A binder for this site on the phosphocarrier protein HPr from Planctomycetia faced a mixed chemical problem. Methionine and leucine side chains on the target's helices offered a greasy surface to cover, but beside them lay an acidic loop and an arginine on a strand, charges that need either water or a polar partner.

The target sequence: MKQTAPKYTKRVILTNEDGLHMRPATMIYECAAKFQSEVELEANGRVVGTHSVMELLLLAAIKGTVITVSAEGPDCEDAVNTIVDLISSEFPY

The starting design, a helical minibinder of 91 residues: SDENVSPEFRRRIIRKLRRLAREAERMYKKGELDEEVIEEAREILRELEKEAPKAAEFLREALEEAAKHEPRQAGRILSAVAELLVWLLEQ

Co-folded model of the target and the binder:
Amino acid sequence: MKQTAPKYTKRVILTNEDGLHMRPATMIYECAAKFQSEVELEANGRVVGTHSVMELLLLAAIKGTVITVSAEGPDCEDAVNTIVDLISSEFPY
Amino acid sequence: SDENVSPEFRRRIIRKLRRLAREAERMYKKGELDEEVIEEAREILRELEKEAPKAAEFLREALEEAAKHEPRQAGRILSAVAELLVWLLEQ
């Protein structure tokens, strides 16, 4: 019998000067792919998944935008914390 | 591994997309609407619709989303998607 998967949510402020452009979106896509949980980002009234770089770009996030990072699944806390750390560290890789 | 387009079309459209990315980036930085940038994006869309319908769909979605936002965010969307399309067409 299946049960609802655990969920976890954190908010983070985008601080990098160029906002959520190609490289940051690609890094989020690649980072989220390492987890089993389904990750969503919400900003500017839009909710997007992490399986498409195109959808991430449509979030229209710029410096100062508050991004809500949510994940549902067995590793949801690790997924959210890792993505929040990526954003808060201004995409260092 | 993208759409099959002629080398001449590919070179020309990549040049236009790179220019769009730069112009949209300026719109992002200034935060002011530049209607010439929007018109250039629409012209590129019309060309893509003829030869590269998948790329066209991406740019169409970017233009539709840009219209919902202030010029700064519109510039972010258009510049970023233009860069994505250059990358896809170079593959």
């Amino acid at each position: 019998m299946k049960q609802t998967a655990p969920k976890y949510t954190k908010r983070v402020i985008l601080t990098n000067e160029d906002g959520l452009h190609m490289r940051p979106a690609t890094m989020i896509y690649e980072c989220a792919a390492k987890f089993q949980s389904e990750v969503e980002l919400e900003a500017n009234g839009r909710v997007v998944g992490t399986h498409s770089v195109m959808e991430l770009l449509l979030l229209a996030a710029i410096k100062g935008t508050v991004i809500t990072v949510s994940a549902e699944g067995p590793d949801c806390e690790d997924a959210v914390n890792t993505i929040v750390d990526l954003i808060s560290s201004e995409f260092p890789y | 591994s993208d759409e099959n387009v002629s080398p001449e079309f590919r070179r020309r459209i990549i040049r236009k997309l790179r220019r769009l990315a730069r112009e949209a980036e300026r719109m992002y930085k200034k935060g002011e609407l530049d209607e010439e940038v929007i018109e250039e994006a629409r012209e590129i869309l019309r060309e893509l619709e003829k030869e590269a319908p998948k790329a066209a769909e991406f740019l169409r979605e970017a233009l539709e989303e840009a219209a919902k936002h202030e010029p700064r965010q519109a510039g972010r969307i258009l510049s970023a998607v233009a860069e994505l399309l250059v990358w896809l067409l170079e593959q």

All structures and effects on binding here were computed, so they are plausible estimates rather than measurements.

At the start, the binder's fourth helix ran across the site, from Arg72 and Gln73 at target Ile62 to Leu84 at target Met22 and Met54. Its third helix faced target Arg46 and Leu58, and its first reached the acidic target residues Glu17 and Asp18. Each variant was made from the current lead, initially this design.

Q73M was computed to be strongly unfavorable. Binder Gln73 had rested against target Ile62, and with methionine there the complex had no reliable pose. Methionine would seem a natural neighbor for isoleucine, so the result suggested that the glutamine's polar amide mattered, although that contact alone did not show why.

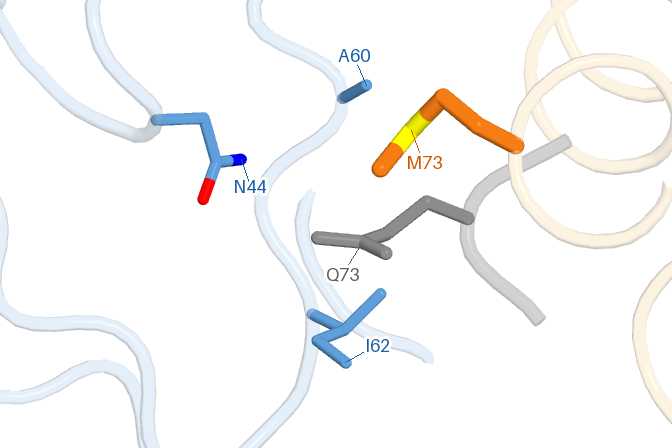
Q73M is shown with the old side chain in gray, the new one in orange, and target Asn44, Ala60 and Ile62 in blue. These views use one predicted model apiece and draw its polar contacts as dashes; the text follows the consensus of the predictions, so the two can differ.

E65D was far inferior by the score. Glu65, on the binder's third helix, had formed a salt bridge with target Arg46 while lying against target Leu58, and the variant could not be placed with confidence. Aspartate keeps the charge but is one methylene shorter, so reach was probably what it lacked.

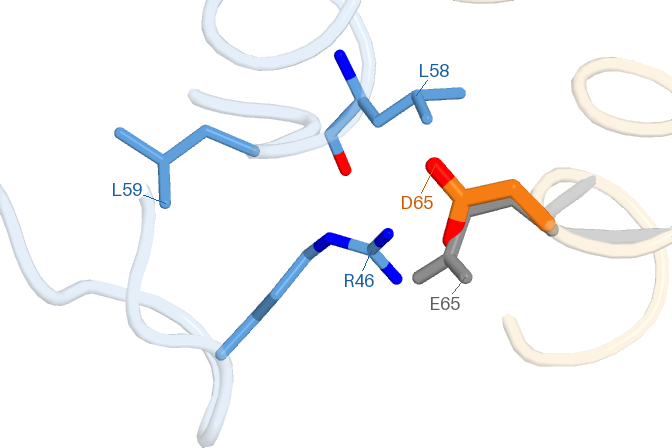
E65D is shown with target Arg46, Leu58 and Leu59.

E61I was predicted to be damaging, though less severely. Binder Glu61 had only grazed target Met54 and Leu58, yet putting a hydrophobic residue there left the binding mode uncertain. Such faint contacts did not explain the loss.

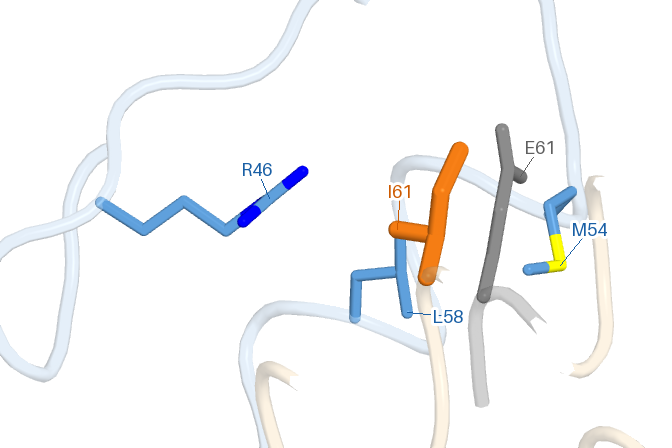
E61I appears beside target Arg46, Met54 and Leu58.

F58L+E65Y+Q73V+E83Q was computed to be highly unfavorable. It removed the binder's Glu65 salt bridge to target Arg46, shrank the side chains meeting target Met54 and Ile62, and neutralized binder Glu83 at the fringe of target Met22. No dependable complex emerged. Positions 65 and 73 were plausible culprits, but the blame could not be divided.

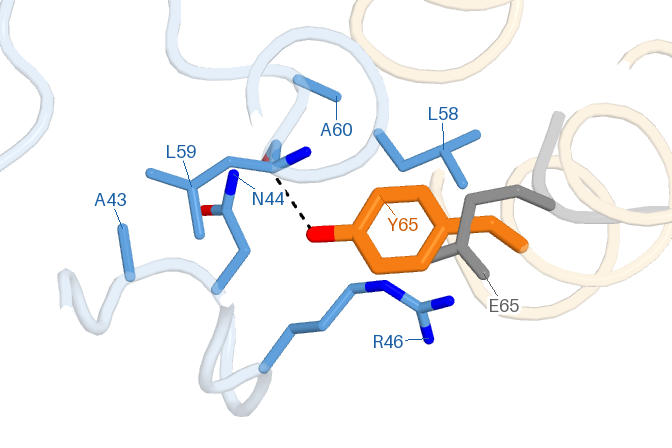
E65Y is drawn with target residues including Asn44, Arg46 and Leu58.

E65D+R72L+Q73W+R76M was predicted to be severely damaging. Binder Arg76 had hydrogen-bonded to the backbone of target Asp18, and had joined binder Arg72 and Gln73 around target Ile62. Methionine cannot donate that bond, and E65D had already been costly alone, so the lack of a settled pose had several possible causes.

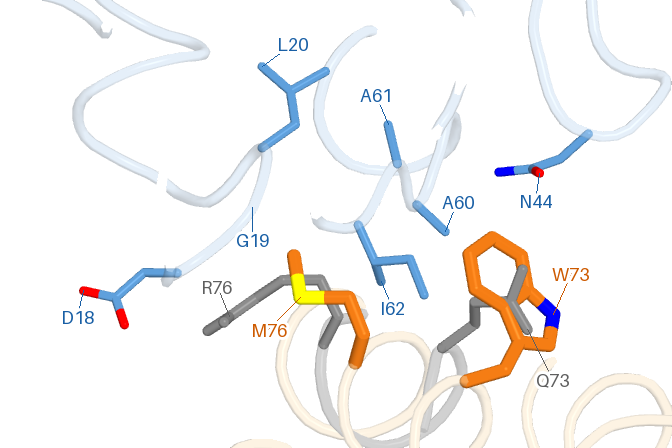
R76M+Q73W is shown with target residues including Asp18, Asn44 and Ile62.

Y28F+I77V was far superior by the score and became the current lead. On the binder's first helix, Phe28 stayed against target Asp18 and Ile62 but gave up the tyrosine's hydrogen bond to the backbone of target Glu17, which was evidently dispensable. On the fourth helix, Val77 touched target Leu58 as well as Ala60, the isoleucine's old partner.

Elsewhere, binder Glu61 settled against target Leu58, while binder His69 and Ala80 drew away from target Ala60 and His21, respectively. Trimming the side chains may have let the helices seat differently, though neither mutation was tested alone.

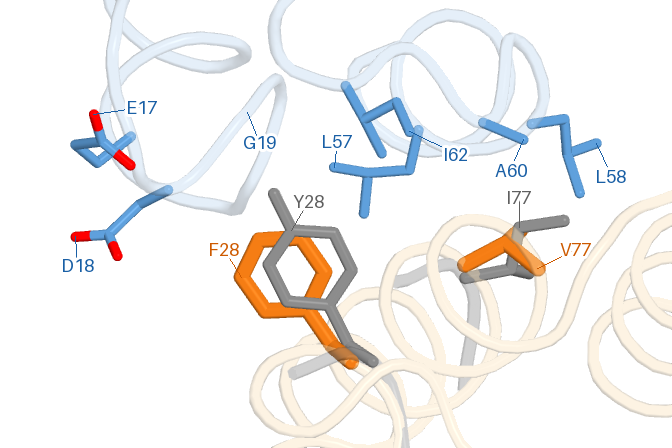
Y28F+I77V appears with target residues including Glu17, Asp18, Leu58, Ala60 and Ile62.

H69Q was computed to be very unfavorable against this new lead. His69, in the loop between the binder's third and fourth helices, had leaned on target Asn44, and the glutamine variant found no convincing placement. Glutamine can mimic some of histidine's hydrogen bonding, so perhaps the flat ring was needed, either for the contact or for the shape of the loop.

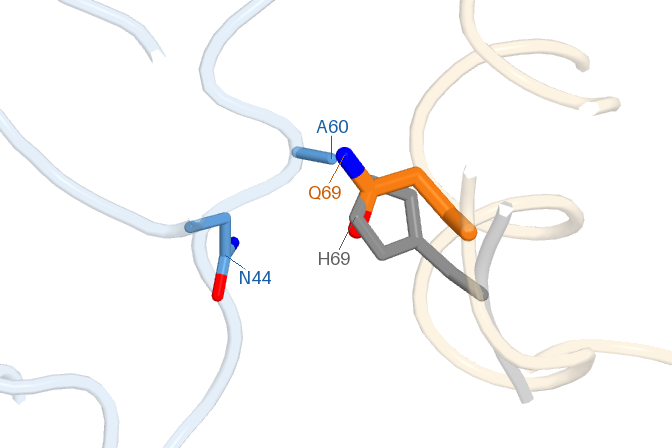
H69Q is shown next to target Asn44 and Ala60.

E61I+Q73D+V81M+L84F was greatly inferior by the score. In the current lead, binder Gln73 hydrogen-bonded to target Asn44, Glu61 met target Leu58, and Val81 and Leu84 shared target Met54 and Leu57. The variant's pose was unresolved. A shorter, charged aspartate might have broken the hydrogen bond, or the larger residues at 81 and 84 might have crowded each other, and E61I had already hurt the starting design.

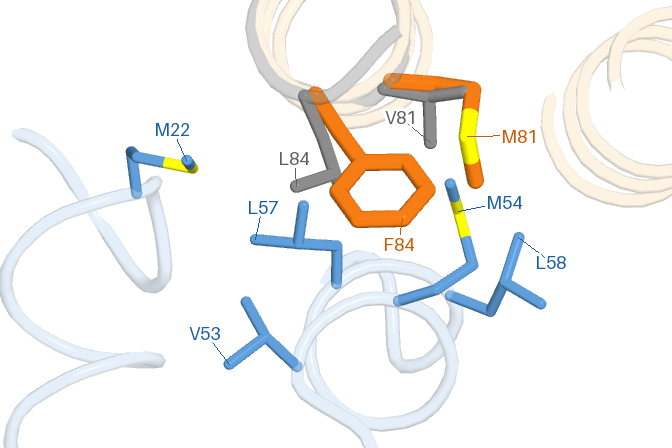
L84F+V81M is drawn with target Met22, Val53, Met54, Leu57 and Leu58.

A80G was predicted to be highly advantageous and was carried forward. Binder Ala80 had pressed against target Leu57, whereas glycine only brushed it. Since glycine usually destabilizes a helix and no new contact appeared, the contacts did not account for the gain. One possibility was that removing the methyl group relieved a tight spot between the fourth helix and the target.

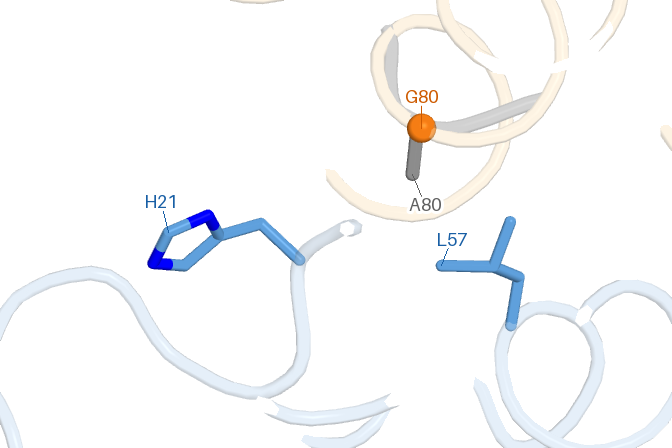
A80G appears opposite target His21 and Leu57.

L84F was predicted to be tolerated, with essentially no change, and the current lead kept its leucine. The phenylalanine retained the contacts with target Met22, Met54 and Leu57 and extended to Val53, but binder Val81 lost its contact with target Met54. The larger ring seemed to trade one piece of hydrophobic packing for another.

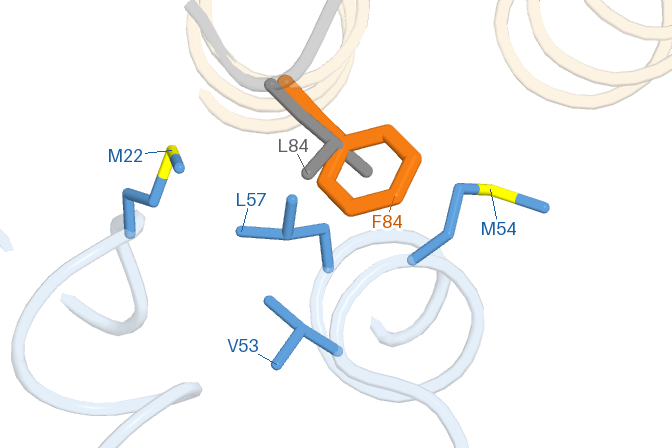
L84F is shown among target Met22, Val53, Met54 and Leu57.

F28H+F58M+V77W+E83Y was computed to be strongly unfavorable. Binder Val77 had fitted against target Leu58 and Ala60, where tryptophan probably had too little room. The variant also put a more polar ring by target Asp18 and Ile62 and changed the binder residues near target Met54 and Met22. With no trustworthy pose, these effects could not be separated.

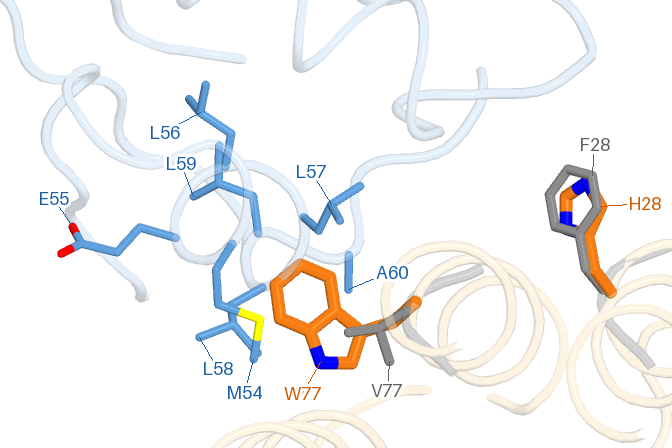
V77W+F28H is shown with the target segment from Met54 to Ala60.

E25Y+F28M+F58D+L84F was superior by the score and became the current lead. Binder Glu25 had held a negative charge close to target Asp18, whereas Tyr25 lay against that aspartate and hydrogen-bonded to it. Binder Met28 preserved the contacts with target Asp18 and Ile62, Asp58 still touched target Met54, and Phe84 again reached target Val53. New salt bridges joined binder Lys29 to target Asp18 and binder Glu61 to target Arg46, and binder Arg76 picked up target Ala60.

Exchanging a repulsion for a hydrogen bond was an attractive explanation, but E25Y was never isolated. Only L84F had been tried singly, and it had been neutral.

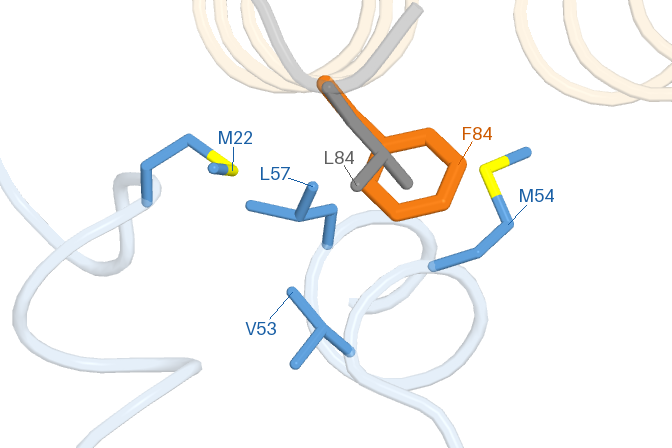
L84F is drawn facing target Met22, Val53, Met54 and Leu57.

K29G+A62W+H69Q+F84Y was predicted to be very damaging. Glycine removed the salt bridges from binder Lys29 to target Glu17 and Asp18, tryptophan added bulk where binder Ala62 had scarcely reached target Leu58, and Tyr84 brought a hydroxyl to the target's methionine-rich patch. Any of these could have contributed to the ill-defined pose, as could H69Q, which had been harmful alone.

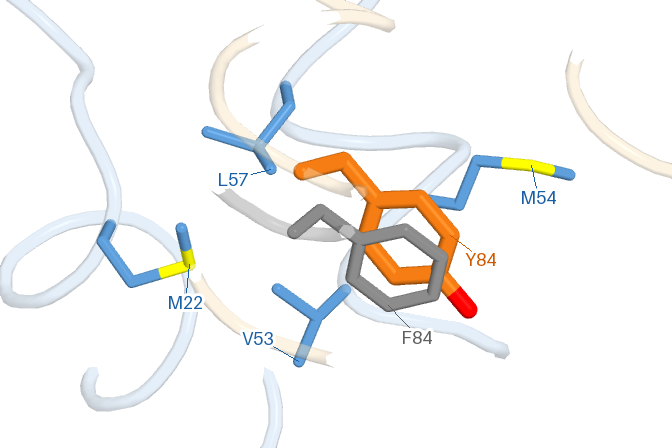
F84Y appears with target Met22, Val53, Met54 and Leu57.

K68W+G80W was far inferior by the score. Binder Lys68 had sat near the like charge of target Arg46, but any relief from removing it was hidden in a variant with no credible placement. Binder Gly80 had just skimmed target Met22 and Leu57. Given that glycine had outperformed alanine, tryptophan there probably obstructed the helix's approach.

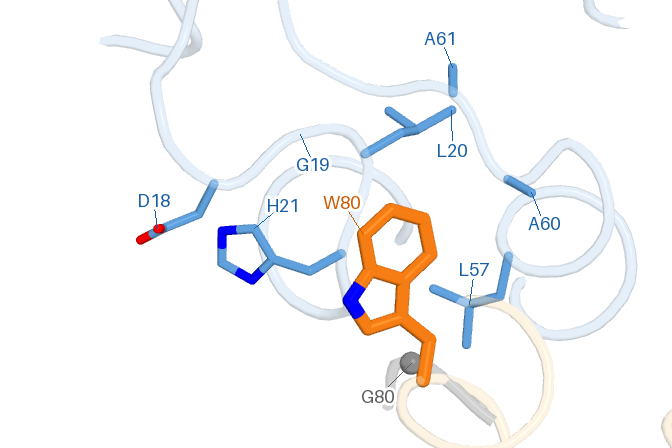
G80W is shown with target residues including His21, Leu57 and Ala60.

R72L+R76E was computed to be highly unfavorable. Both binder arginines had contacted target Ile62, and Arg76 had also lain along target Gly19, His21 and Ala60 while bonding to the Asp18 backbone. The binder now adopted a different pose, in which Leu72 had no consistent partner and Glu76 hydrogen-bonded to target Ser52. Replacing a positive hydrogen-bond donor with a carboxylate beside an acidic loop plausibly drove the shift, although R72L may have shared in it.

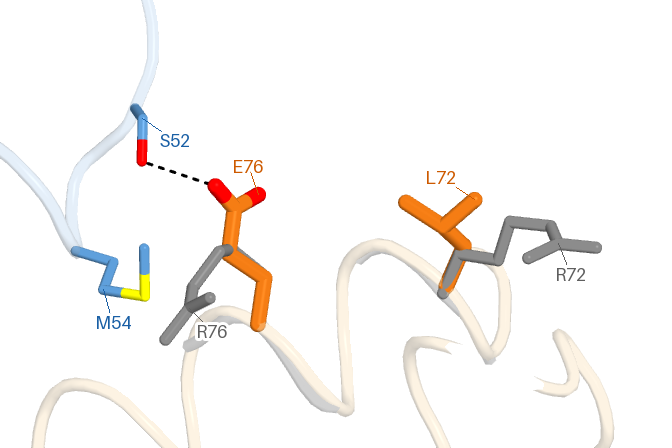
R76E+R72L is drawn with target Ser52 and Met54.

K29E+H69Q was predicted to be severely damaging. Binder Lys29 had paired with target Glu17 and Asp18, so glutamate would be expected to turn attraction into repulsion. However, the loss of binder His69 beside target Asn44 had been enough to unsettle an earlier lead, and this similarly uncertain complex did not reveal the cost of the charge reversal itself.

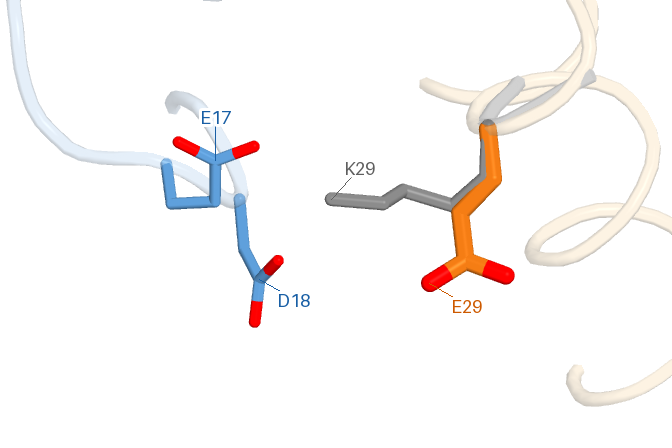
K29E appears beside target Glu17 and Asp18.

D58H+E61L+H69Q+L88E was greatly inferior by the score. Leucine could not maintain the salt bridge from binder Glu61 to target Arg46, His58 altered a neighbor of target Met54, and Glu88 replaced a binder leucine with no persistent target contact. No clear binding mode was found, and H69Q again clouded the interpretation.

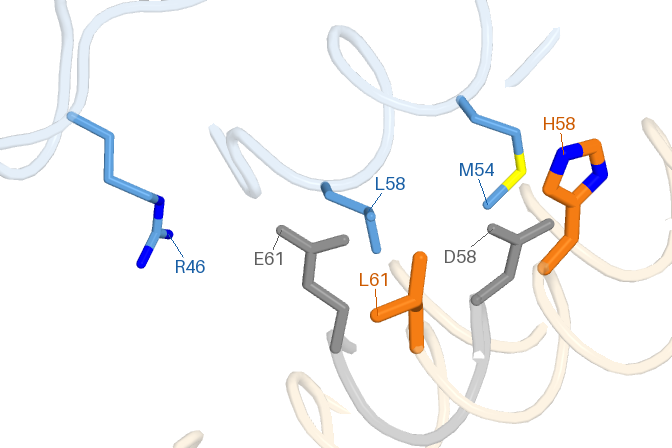
E61L+D58H is shown with target Arg46, Met54 and Leu58.

The best design overall therefore carried E25Y+Y28M+F58D+I77V+A80G+L84F. It was far superior to the start by the score, and its interface was predicted with confidence.

Its sequence: SDENVSPEFRRRIIRKLRRLAREAYRMMKKGELDEEVIEEAREILRELEKEAPKAAEDLREALEEAAKHEPRQAGRVLSGVAEFLVWLLEQ

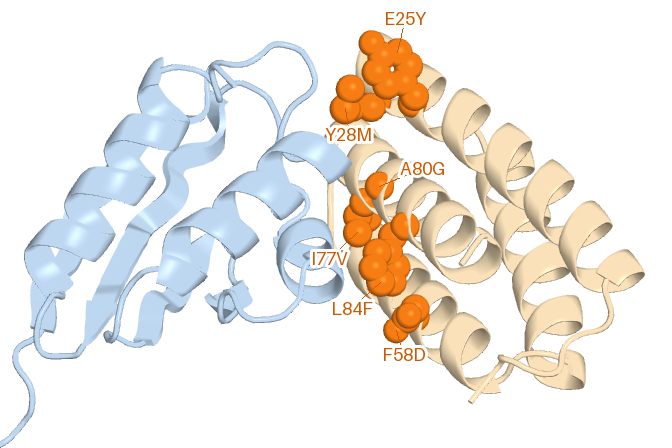
The final complex is shown with the target in pale blue, the binder in pale orange, and the side chains that differ from the start as orange spheres.

Taken together, the predictions favored a fourth helix with small residues at its center: binder Val77 against target Leu58 and Ala60, and especially Gly80 opposite target Leu57. Farther along, binder Val81 and either leucine or phenylalanine at 84 covered the hydrophobic patch around target Met54, with Trp87 against target Met22.

Around that center, they favored polar side chains of the right charge and reach. On one side, binder Glu65 and Glu61 paired with target Arg46, His69 met target Asn44, and Gln73 lay against target Ile62, and a single mutation at each of these positions was computed to be unfavorable. On the other, the target's acidic loop was served by binder Arg76, Lys29 and Tyr25, all hydrogen-bond donors, with a nonpolar residue at 28, though that evidence came only from combined mutations.

The predictions argued against shortening binder Glu65, replacing His69 with glutamine, or making positions 61 and 73 hydrophobic merely because their target neighbors were. Less directly, they also disfavored tryptophan at 77 or 80 and negative charge facing target Glu17 and Asp18.